# Mutating a minibinder against a bacterial HAD family hydrolase

The target was a bacterial hydrolase of the haloacid dehalogenase (HAD) family, possibly a single domain of the full protein. Its binding site combined a largely hydrophobic surface, rich in aromatic side chains, with loops carrying many charged residues.

Target sequence: MSEQHETYDRITTVIFDMDGTLIEHTWQLTTICEALFARFADKLAPLTADEFFDCYWDKSYDMWHMMVDQVIDGNTAAQYAYANTLRALGHDPGLAGPMLDYWVELVLQEAVPFDDTYDVLKAIRQKYTTGILTNGYIHLQRQKIEKYGFAACVDFTIISEESGYHKPDRRVFEHALALAGRPAPEEVLFVGDNLDTDISGALGAGLVPVLIDTKDRAEPPEGVLEISTLAELLQLLKVESVDRNLRSEASSDAERSRI

Starting minibinder, 83 residues: MIEKYVEELIEAAKNGRAQEVALEKRDEIERAFGPQNAEEAFEDLMDFIKDFEDEGDTSEEAIEEFAEKLAKIVFKYLLASYM

Co-folded model of the target and the binder:
């Protein structure tokens, strides 16, 4: 693989999506919903999980629109979605807080970094400005960043709600460019797994997208590079993996790496 | 990008082809939901589409209802990914 495309020679900044790019999610929505409901089942009798969540998705739809219109923040929207569901079904809306807290706990339990996440972040940061740009609620996304220590691994992080805009809105990418020291957009690599929010968003902001597709399911848009693992970025950017004076530890860590 | 596939499915449903189009574009649709919910979202979507097409009603009113319910399924999994 030669440097036939000068685009990558000009890269000064690498920005990563978080969910599906730096961390793997292994849970199913139905399983999480059933676990959440089971924790509160005595207080929600005689409802079934299906009855509760059918109502919840309807209430969440209303709250989502208010959040998108910036009438309320995401944590408030999530709290009200639970509270309004509880009221509509004749139950105590005071359960909304505990239910949201447990939902967050369940989601955090089922997310783990990919095997190469930390090694790749460390190697790339030695040569590039790096950042994380993630869509989501401050409450949940902050806890993911804290749990995995990602703030120490990159130069900046942006949670979309903190910015007031979310991917694919060009303005959130412009905020990321500002935090990166205002590089030219074509000097910025954006690595993500979502064709709409990440790839189309990065293209719309003039950045250079890379699609990460750990399941190798579909071809990317024309002109968009696809990788299967984060480690492939090291070859693309001609960055050596972390090479410390403790090479035997690095080899042993790869063998023992279980997240 | 998911909106593009939603529109294609609605159009296909008018001719009883929504299952066919969803299967043809399974990988694209799953990637539009993201890896966290992709397989589950697609299965839920396919179950709904199959039930709709088994009824055989392609009237304008039925298609409008299909579009509304399809959008709610999509929203459910987009919200789940946001959380």
């Amino acid at each position: 693989m030669s440097e036939q495309h000068e685009t990558y020679d000009r890269i000064t900044t690498v920005i990563f999506d978080m969910d599906g790019t730096l961390i793997e999610h292994t849970w199913q929505l139905t399983t999480i919903c059933e676990a959440l409901f089971a924790r509160f089942a005595d207080k929600l009798a005689p409802l079934t999980a299906d009855e509760f969540f059918d109502c919840y998705w309807d209430k969440s739809y209303d709250m989502w629109h208010m959040m998108v219109d910036q009438v309320i923040d995401g944590n408030t929207a999530a709290q009200y979605a639970y509270a309004n569901t509880l009221r509509a079904l004749g139950h105590d809306p005071g359960l909304a807080g505990p239910m949201l807290d447990y939902w967050v706990e369940l989601v955090l339990q089922e997310a783990v970094p990919f095997d190469d996440t930390y090694d790749v972040l460390k190697a790339i940061r030695q040569k590039y400005t790096t950042g994380i740009l993630t869509n989501g609620y401050i409450h949940l996304q902050r806890q993911k960043i804290e749990k995995y220590g990602f703030a120490a691994c990159v130069d900046f992080t942006i949670i979309s709600e903190e910015s007031g805009y979310h991917k694919p809105d060009r303005r959130v990418f412009e905020h990321a460019l500002a935090l990166a020291g205002r590089p030219a957009p074509e000097e910025v690599l954006f690595v993500g797994d979502n064709l709409d929010t990440d790839i189309s968003g990065a293209l719309g902001a003039g950045l250079v997208p890379v699609l990460i597709d750990t399941k190798d399911r579909a071809e990317p848009p024309e002109g968009v590079l696809e990788i299967s693992t984060l480690a492939e970025l090291l070859q693309l950017l001609k960055v050596e993996s972390v090479d410390r004076n403790l090479r035997s530890e690095a080899s042993s860590d790869a063998e023992r790496s279980r997240i | 990008m998911i909106e593009k596939y939603v529109e294609e499915l609605i159009e296909a449903a008018k001719n009883g082809r929504a299952q066919e189009v969803a299967l043809e574009k399974r990988d694209e649709i799953e990637r539009a939901f993201g890896p966290q919910n992709a397989e589950e979202a697609f299965e839920d979507l396919m179950d709904f589409i199959k039930d709709f097409e088994d009824e055989g009603d392609t009237s304008e009113e039925a298609i409008e209802e299909f579009a509304e319910k399809l959008a709610k399924i999509v929203f459910k999994y987009l919200l789940a990914s946001y959380m």

At the start, the binder's fourth helix laid Phe75, Lys76, Tyr77 and Leu79 across a target patch that included Leu29, Trp57 and Trp64. Binder Glu40 hydrogen-bonded to the target backbone at Leu29 and Thr30. The binder loop containing Pro35 and Gln36 met target His25, Trp27 and Asp193, while the second helix formed salt bridges with target Asp213 and Arg217.

All structures and outcomes were computed rather than measured, with each change in binding reflecting how a structure prediction model rated that variant's interface.

## 1. p.Arg31Ile

The predicted effect of p.Arg31Ile was neutral, and the starting sequence remained the best design so far. In the binder's second helix, Arg31 had rested against target Leu195 and Ala218 and formed a salt bridge with Asp213. Isoleucine, shorter and uncharged, kept only the Leu195 contact. The bridge from binder Glu30 to target Arg217 also disappeared, suggesting that these charge pairs contributed little at this stage.

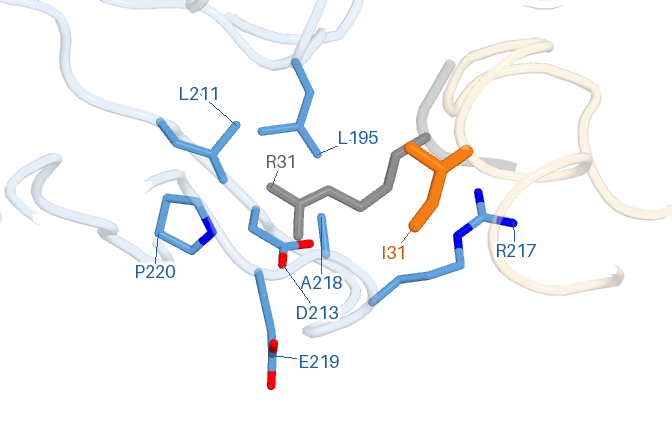
Binder p.Arg31Ile near target Leu195, Asp213 and Ala218, with the old side chain in gray, the new one in orange and target residues in blue. Each close-up shows one of several predicted models, with close polar atoms joined by dashes; the text goes by what most predictions agree on, which may be fewer bonds.

## 2. p.Ile2Tyr + p.Lys76Trp

Combining p.Ile2Tyr + p.Lys76Trp had a negative predicted effect, so neither was kept. Binder Ile2, in the first helix, had made no consistent target contact, whereas Lys76 had lain against target Leu29 and Trp57. Lysine's flexible hydrocarbon stem can fit where a rigid indole ring cannot, so crowding was one possibility. However, the variant could not be placed reliably on the target, and either mutation could have been responsible.

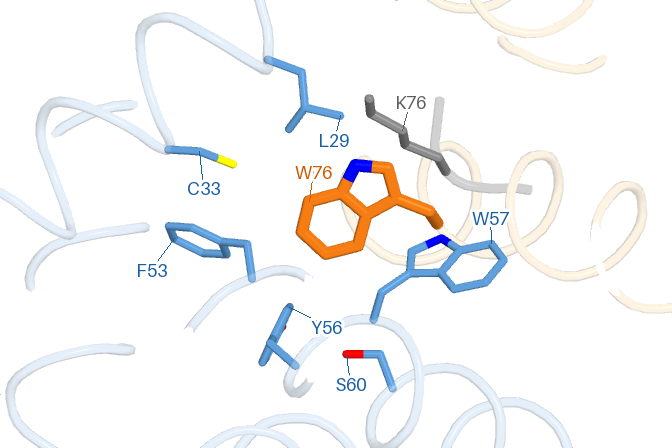
Binder p.Lys76Trp with target Leu29, Phe53, Tyr56 and Trp57.

## 3. p.Gln36Glu + p.Asn37Leu

For p.Gln36Glu + p.Asn37Leu, the predicted effect was positive, making this the best design so far. Both mutations lay in the loop before the binder's third helix. Gln36 had touched target His25 and Trp27, and glutamate retained the His25 contact. Asn37 had only grazed target Trp27 and Leu29, but leucine settled against Trp27. A nonpolar side chain plausibly suited that ring better than an amide did, although this design alone could not separate the two mutations.

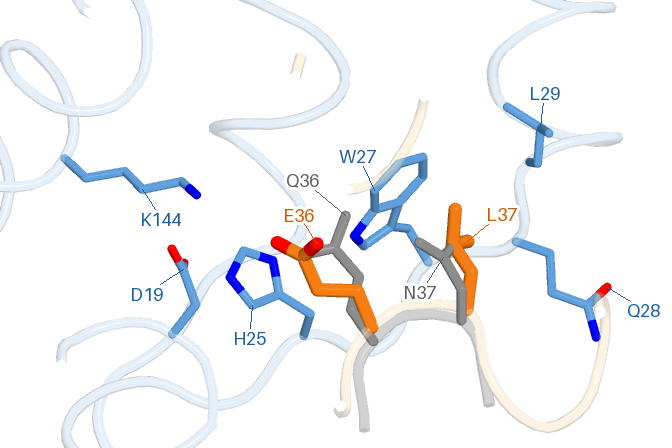
Binder p.Gln36Glu + p.Asn37Leu with target His25, Trp27 and Leu29.

## 4. p.Phe75Tyr + p.Tyr77Gln

The pair p.Phe75Tyr + p.Tyr77Gln had a strongly negative predicted effect and was discarded. On the binder's fourth helix, Phe75 had nestled among target Ser60, Tyr61 and Trp64, while Tyr77 had touched target Leu29. No dependable arrangement of the new complex emerged, leaving the cause uncertain. The added hydroxyl at position 75 may have been costly to bury, or glutamine at 77 may have offered too little nonpolar surface.

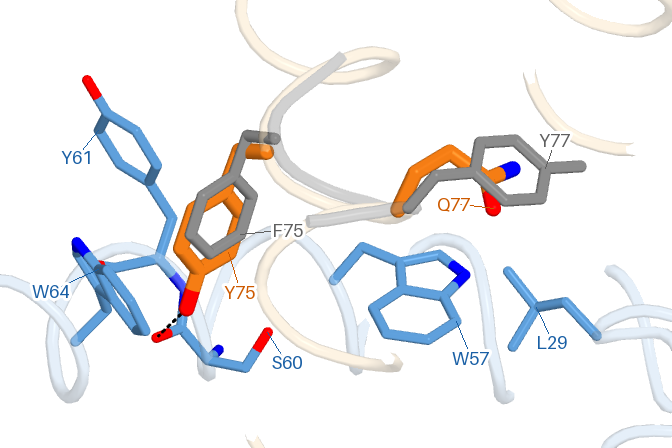
Binder p.Phe75Tyr + p.Tyr77Gln with target Leu29, Ser60, Tyr61 and Trp64.

## 5. p.Glu20Asp + p.Leu37Asn

With p.Glu20Asp + p.Leu37Asn, the predicted effect was negative, and design 3 stayed in place. Binder position 20, in the second helix, had no lasting target contact with either side chain. Restoring asparagine at 37 exchanged the contact with target Trp27 for a faint brush against Leu29. Farther away, binder Tyr82 lost target Tyr137 and gained Asn135. Losing leucine seemed the likelier cause, though aspartate is also less favorable than glutamate within a helix.

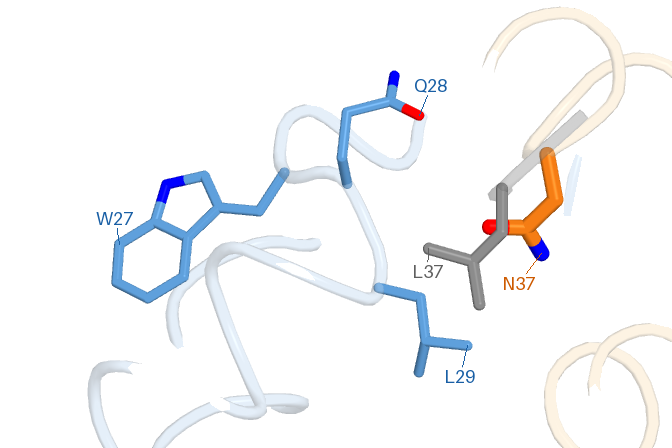
Binder p.Leu37Asn with target Trp27, Gln28 and Leu29.

## 6. p.Lys72Arg + p.Tyr77Ile

The predicted effect of p.Lys72Arg + p.Tyr77Ile was strongly negative, and both were dropped. Binder Lys72 had formed a salt bridge with target Asp58, and binder Tyr77 had leaned on target Leu29. Arginine preserved the charge but changed its geometry, while isoleucine replaced a flat ring with a branched chain. The modelled placement was too uncertain to reveal new contacts. Designs 4 and 6 both removed Tyr77, hinting that it mattered, but neither isolated it.

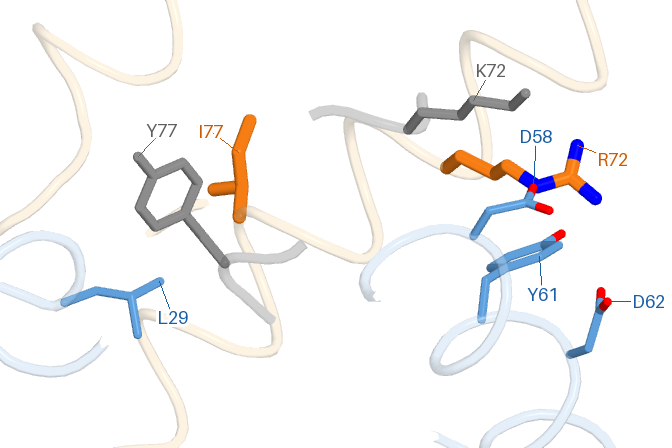
Binder p.Lys72Arg + p.Tyr77Ile with target Leu29, Asp58, Tyr61 and Asp62.

## 7. p.Leu37Asn

On its own, p.Leu37Asn had a negative predicted effect, so leucine was retained. Where leucine had sat against target Trp27, asparagine merely skimmed Trp27 and Leu29, and binder Tyr82 also lost contact with target Trp64. This single reversal showed that Leu37 contributed to the predicted gain in design 3, probably by covering part of the tryptophan's hydrophobic surface.

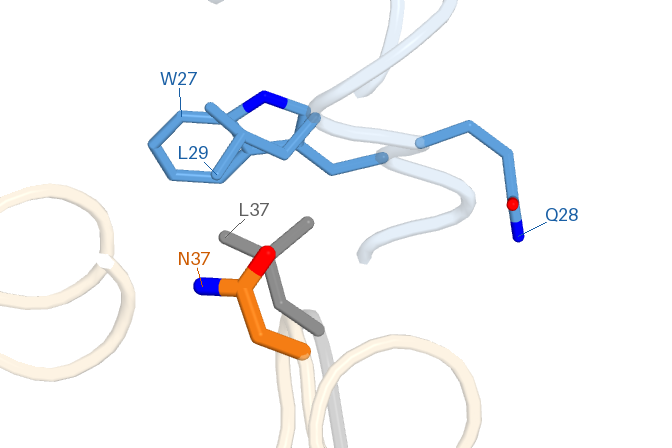
Binder p.Leu37Asn beside target Trp27, Gln28 and Leu29.

## 8. p.Leu79Phe

The mutation p.Leu79Phe had a positive predicted effect and became part of the best design so far. In the binder's fourth helix, Leu79 had touched target Trp57 and Trp64. Phenylalanine kept both and also reached Tyr56 and Ser60, suggesting that its larger ring filled this aromatic patch more completely. Elsewhere, a salt bridge appeared between binder Glu39 and target Lys215.

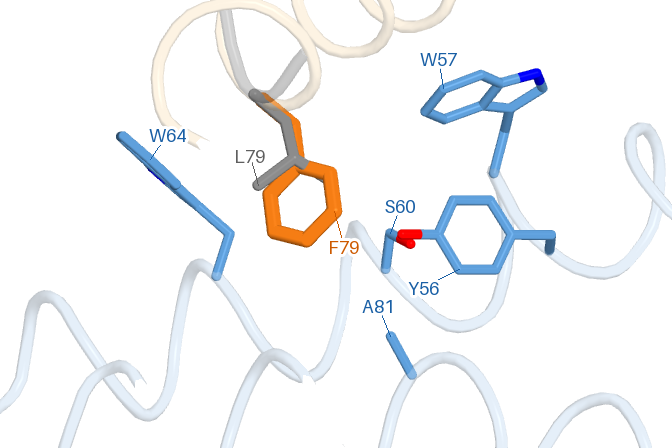
Binder p.Leu79Phe with target Tyr56, Trp57, Ser60 and Trp64.

## 9. p.Pro35Thr + p.Ile73Ala

Together, p.Pro35Thr + p.Ile73Ala were neutral in predicted effect, leaving design 8 as the best design so far. Binder Pro35 had rested on target Gly20 and Asp193, whereas threonine found no consistent partner. Binder position 73, in the fourth helix, had none before or after. Binder Glu36 lost a hydrogen bond to target His25, but binder Arg31 gained a salt bridge to target Glu226 and hydrogen bonds to the backbone of Ala218 and Glu219. These gains and losses may have cancelled.

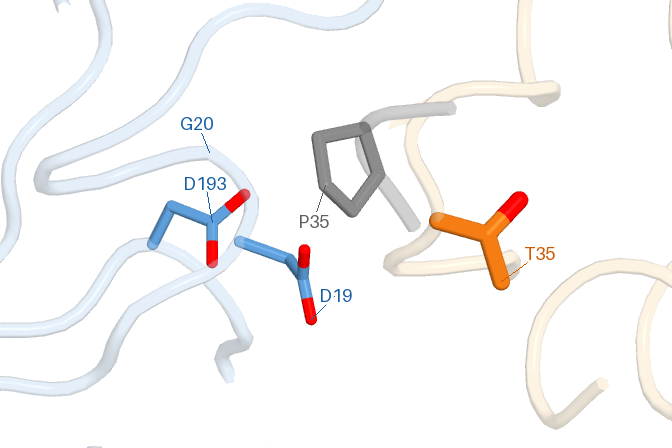
Binder p.Pro35Thr with target Asp19, Gly20 and Asp193.

## 10. p.Glu36Gly + p.Phe79Leu

The predicted effect of p.Glu36Gly + p.Phe79Leu was negligible, and neither was carried forward. In design 8, binder Glu36 had touched target His25 and Trp27, hydrogen-bonded to His25 and paired with Lys144, but also sat near the like-charged Asp19. Glycine scarcely reached His25 and Trp27, while leucine at binder position 79 gave up target Tyr56 and Ser60.

Neighboring contacts shifted too. Binder Pro35 left target Asp193 for His25 and formed a hydrogen bond from its backbone to Trp27, and binder Leu37 lost target Gln28 and Leu29. Since undoing p.Leu79Phe would be expected to weaken binding, the altered loop may have compensated.

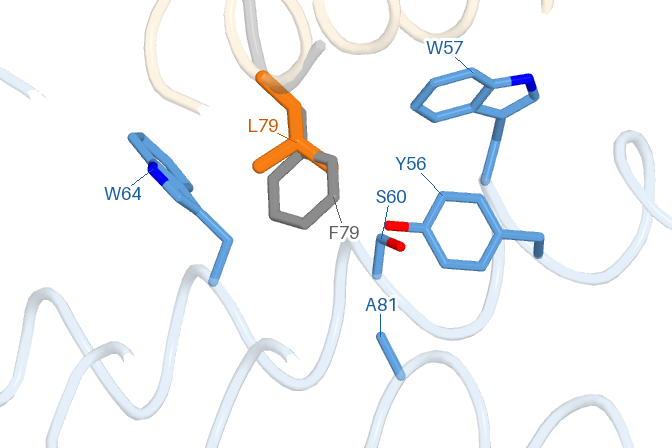
Binder p.Phe79Leu with target Tyr56, Trp57, Ser60 and Trp64.

## 11. p.Glu36Val

Alone, p.Glu36Val had a neutral predicted effect, so design 8 still stood. Valine preserved the contacts with target His25 and Trp27 but could neither hydrogen-bond to His25 nor pair with Lys144. Binder Met1 also lost target Leu195. Removing the negative charge near target Asp19 may have offset these losses: a salt bridge can bring little net benefit when a like charge sits close by.

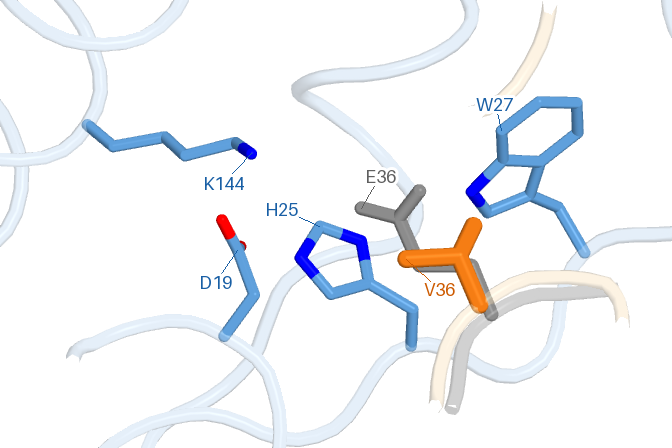
Binder p.Glu36Val with target Asp19, His25, Trp27 and Lys144.

## 12. p.Arg31Phe + p.Lys76Met

For p.Arg31Phe + p.Lys76Met, the predicted effect was again neutral, and the pair was set aside. Phenylalanine kept binder Arg31's contacts with target Leu195 and Ala218 and added Leu211, without evident benefit. Methionine lay against target Leu29 and Trp57 just as binder Lys76 had. This suggested that a long, flexible chain mattered more than charge at position 76.

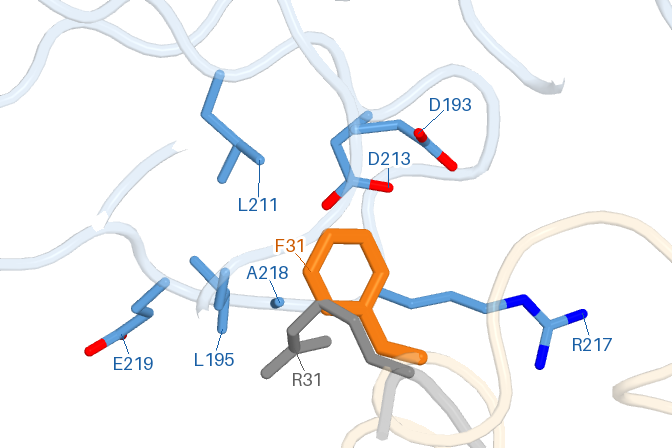
Binder p.Arg31Phe with target Leu195, Leu211 and Ala218.

## 13. p.Pro35Ser + p.Glu36Val

The combination p.Pro35Ser + p.Glu36Val had a positive predicted effect and became the best design so far. Binder Pro35 had simply touched target Gly20 and Asp193. Serine, which has the backbone NH and hydroxyl that proline lacks, hydrogen-bonded to Asp193 through both backbone and side chain. Binder Val36 again shed glutamate's polar interactions while keeping target His25 and Trp27. Binder Arg31 gained a salt bridge to target Glu226 and a hydrogen bond to the Ala218 backbone.

Because valine alone had been neutral, the improvement pointed to serine, though it may have depended on having valine next to it.

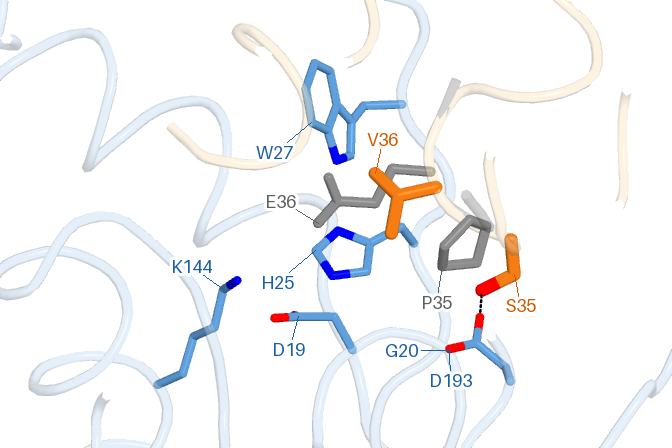
Binder p.Pro35Ser + p.Glu36Val with target Gly20, His25, Trp27 and Asp193.

## 14. p.Asp27Phe

Introducing p.Asp27Phe had no appreciable predicted effect, and design 13 was retained. In the binder's second helix, Asp27 had contacted target Arg217 and Ala218, whereas phenylalanine reached only Arg217. The backbone of binder Met83 also lost a hydrogen bond to target Trp103. A large hydrophobic ring apparently had little to gain beside this charged target loop.

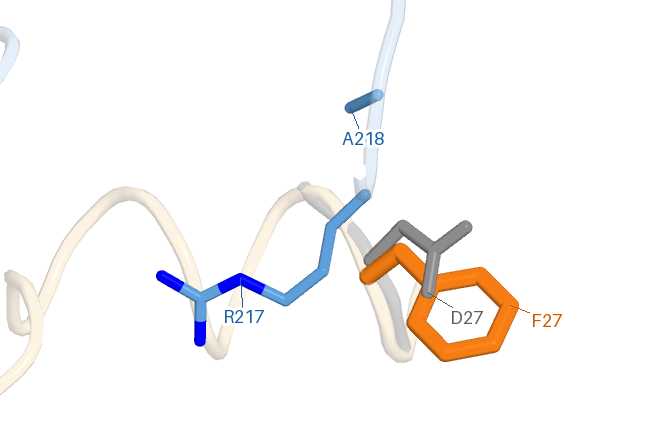
Binder p.Asp27Phe with target Arg217 and Ala218.

## 15. p.Arg31Lys + p.Phe33Asp

With p.Arg31Lys + p.Phe33Asp, the predicted effect was strongly negative, so both were rejected. By now, binder Arg31 touched target Leu195 and Ala218, bridged to Asp213 and Glu226, and hydrogen-bonded to the backbone of Ala218 and Glu219. Lysine instead met target Arg217 and Ala218 and paired with Glu219. Binder Ser35 also lost its side-chain hydrogen bond to target Asp193.

Binder position 33 only brushed target Asn194 with either residue, so its direct contacts explained little. Aspartate there may have disturbed the second helix or its packing within the binder. Earlier replacements of Arg31 had been tolerated, which cast suspicion on p.Phe33Asp, but arginine had since gained partners and neither mutation was tested alone.

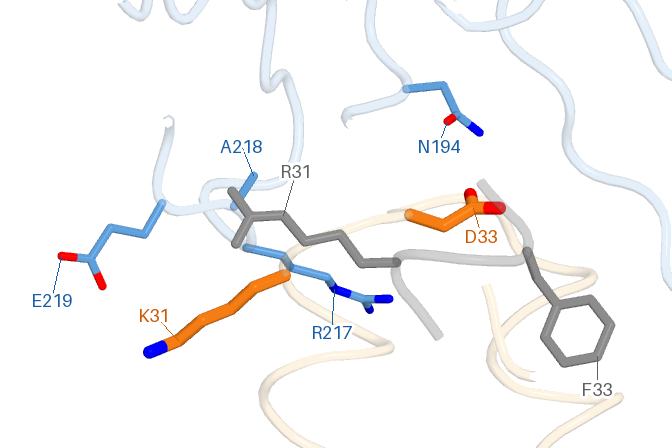
Binder p.Arg31Lys + p.Phe33Asp with target Asn194, Arg217, Ala218 and Glu219, the old binder superimposed on the new pose.

## 16. p.Ser35Thr

The predicted effect of p.Ser35Thr was neutral, and serine stayed. Threonine preserved the backbone and side-chain hydrogen bonds to target Asp193 and also pressed against it, while binder Met83 lost its backbone hydrogen bond to target Trp103. Either small hydroxyl residue therefore seemed suitable here. Threonine had made no such bonds in design 9, alongside binder Glu36 and Ala73, so its behavior appeared to depend on the surrounding sequence.

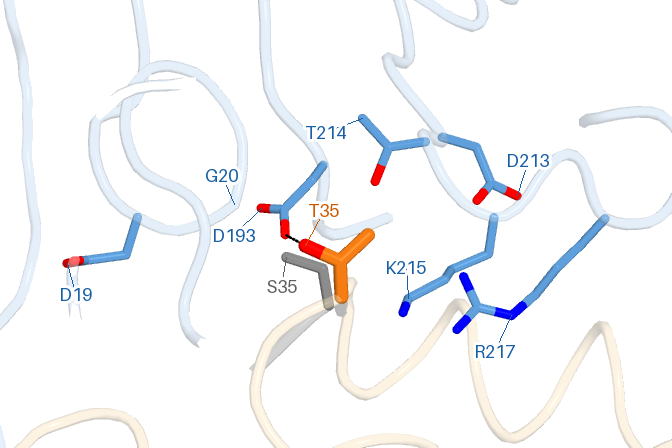
Binder p.Ser35Thr with target Asp19, Gly20 and Asp193.

## The resulting design

Design 13 was the best overall, carrying p.Pro35Ser + p.Gln36Val + p.Asn37Leu + p.Leu79Phe relative to the start. Its interface was modelled with confidence, and the combined predicted effect was strongly positive.

Final sequence: MIEKYVEELIEAAKNGRAQEVALEKRDEIERAFGSVLAEEAFEDLMDFIKDFEDEGDTSEEAIEEFAEKLAKIVFKYLFASYM

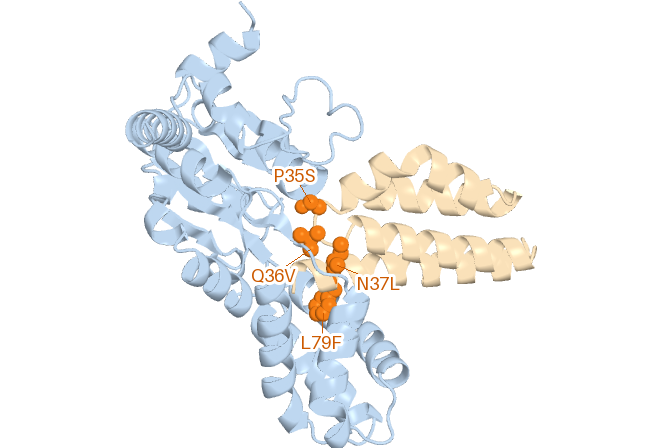
The whole final complex, with the target in pale blue, the binder in pale orange and side chains that differ from the start as orange spheres.

## What the predictions favored

On the binder's fourth helix, the predictions favored broad nonpolar contact with the target's aromatic patch, particularly phenylalanine at 79 against target Tyr56, Trp57 and Trp64. Binder Phe75, Tyr77, Tyr82 and Met83 extended this surface, and position 76 accepted a flexible lysine or methionine. Binder Glu40 hydrogen-bonded to target Leu29 and Thr30, although it, like binder Tyr82 and Met83, was never varied.

In the binder loop, they favored serine or threonine at 35 to hydrogen-bond with target Asp193, accompanied by valine at the otherwise tolerant position 36, and leucine at 37 against target Trp27. Extra hydrophobic bulk at binder positions 27 and 31 brought no predicted gain.

The clearest thing to avoid was polar asparagine at binder position 37. The predictions also disfavored the paired mutations that put tryptophan at 76, replaced Tyr77 along with Phe75 or Lys72, or put aspartate at 33 along with lysine at 31, though the cost in each pair could not be assigned to one mutation.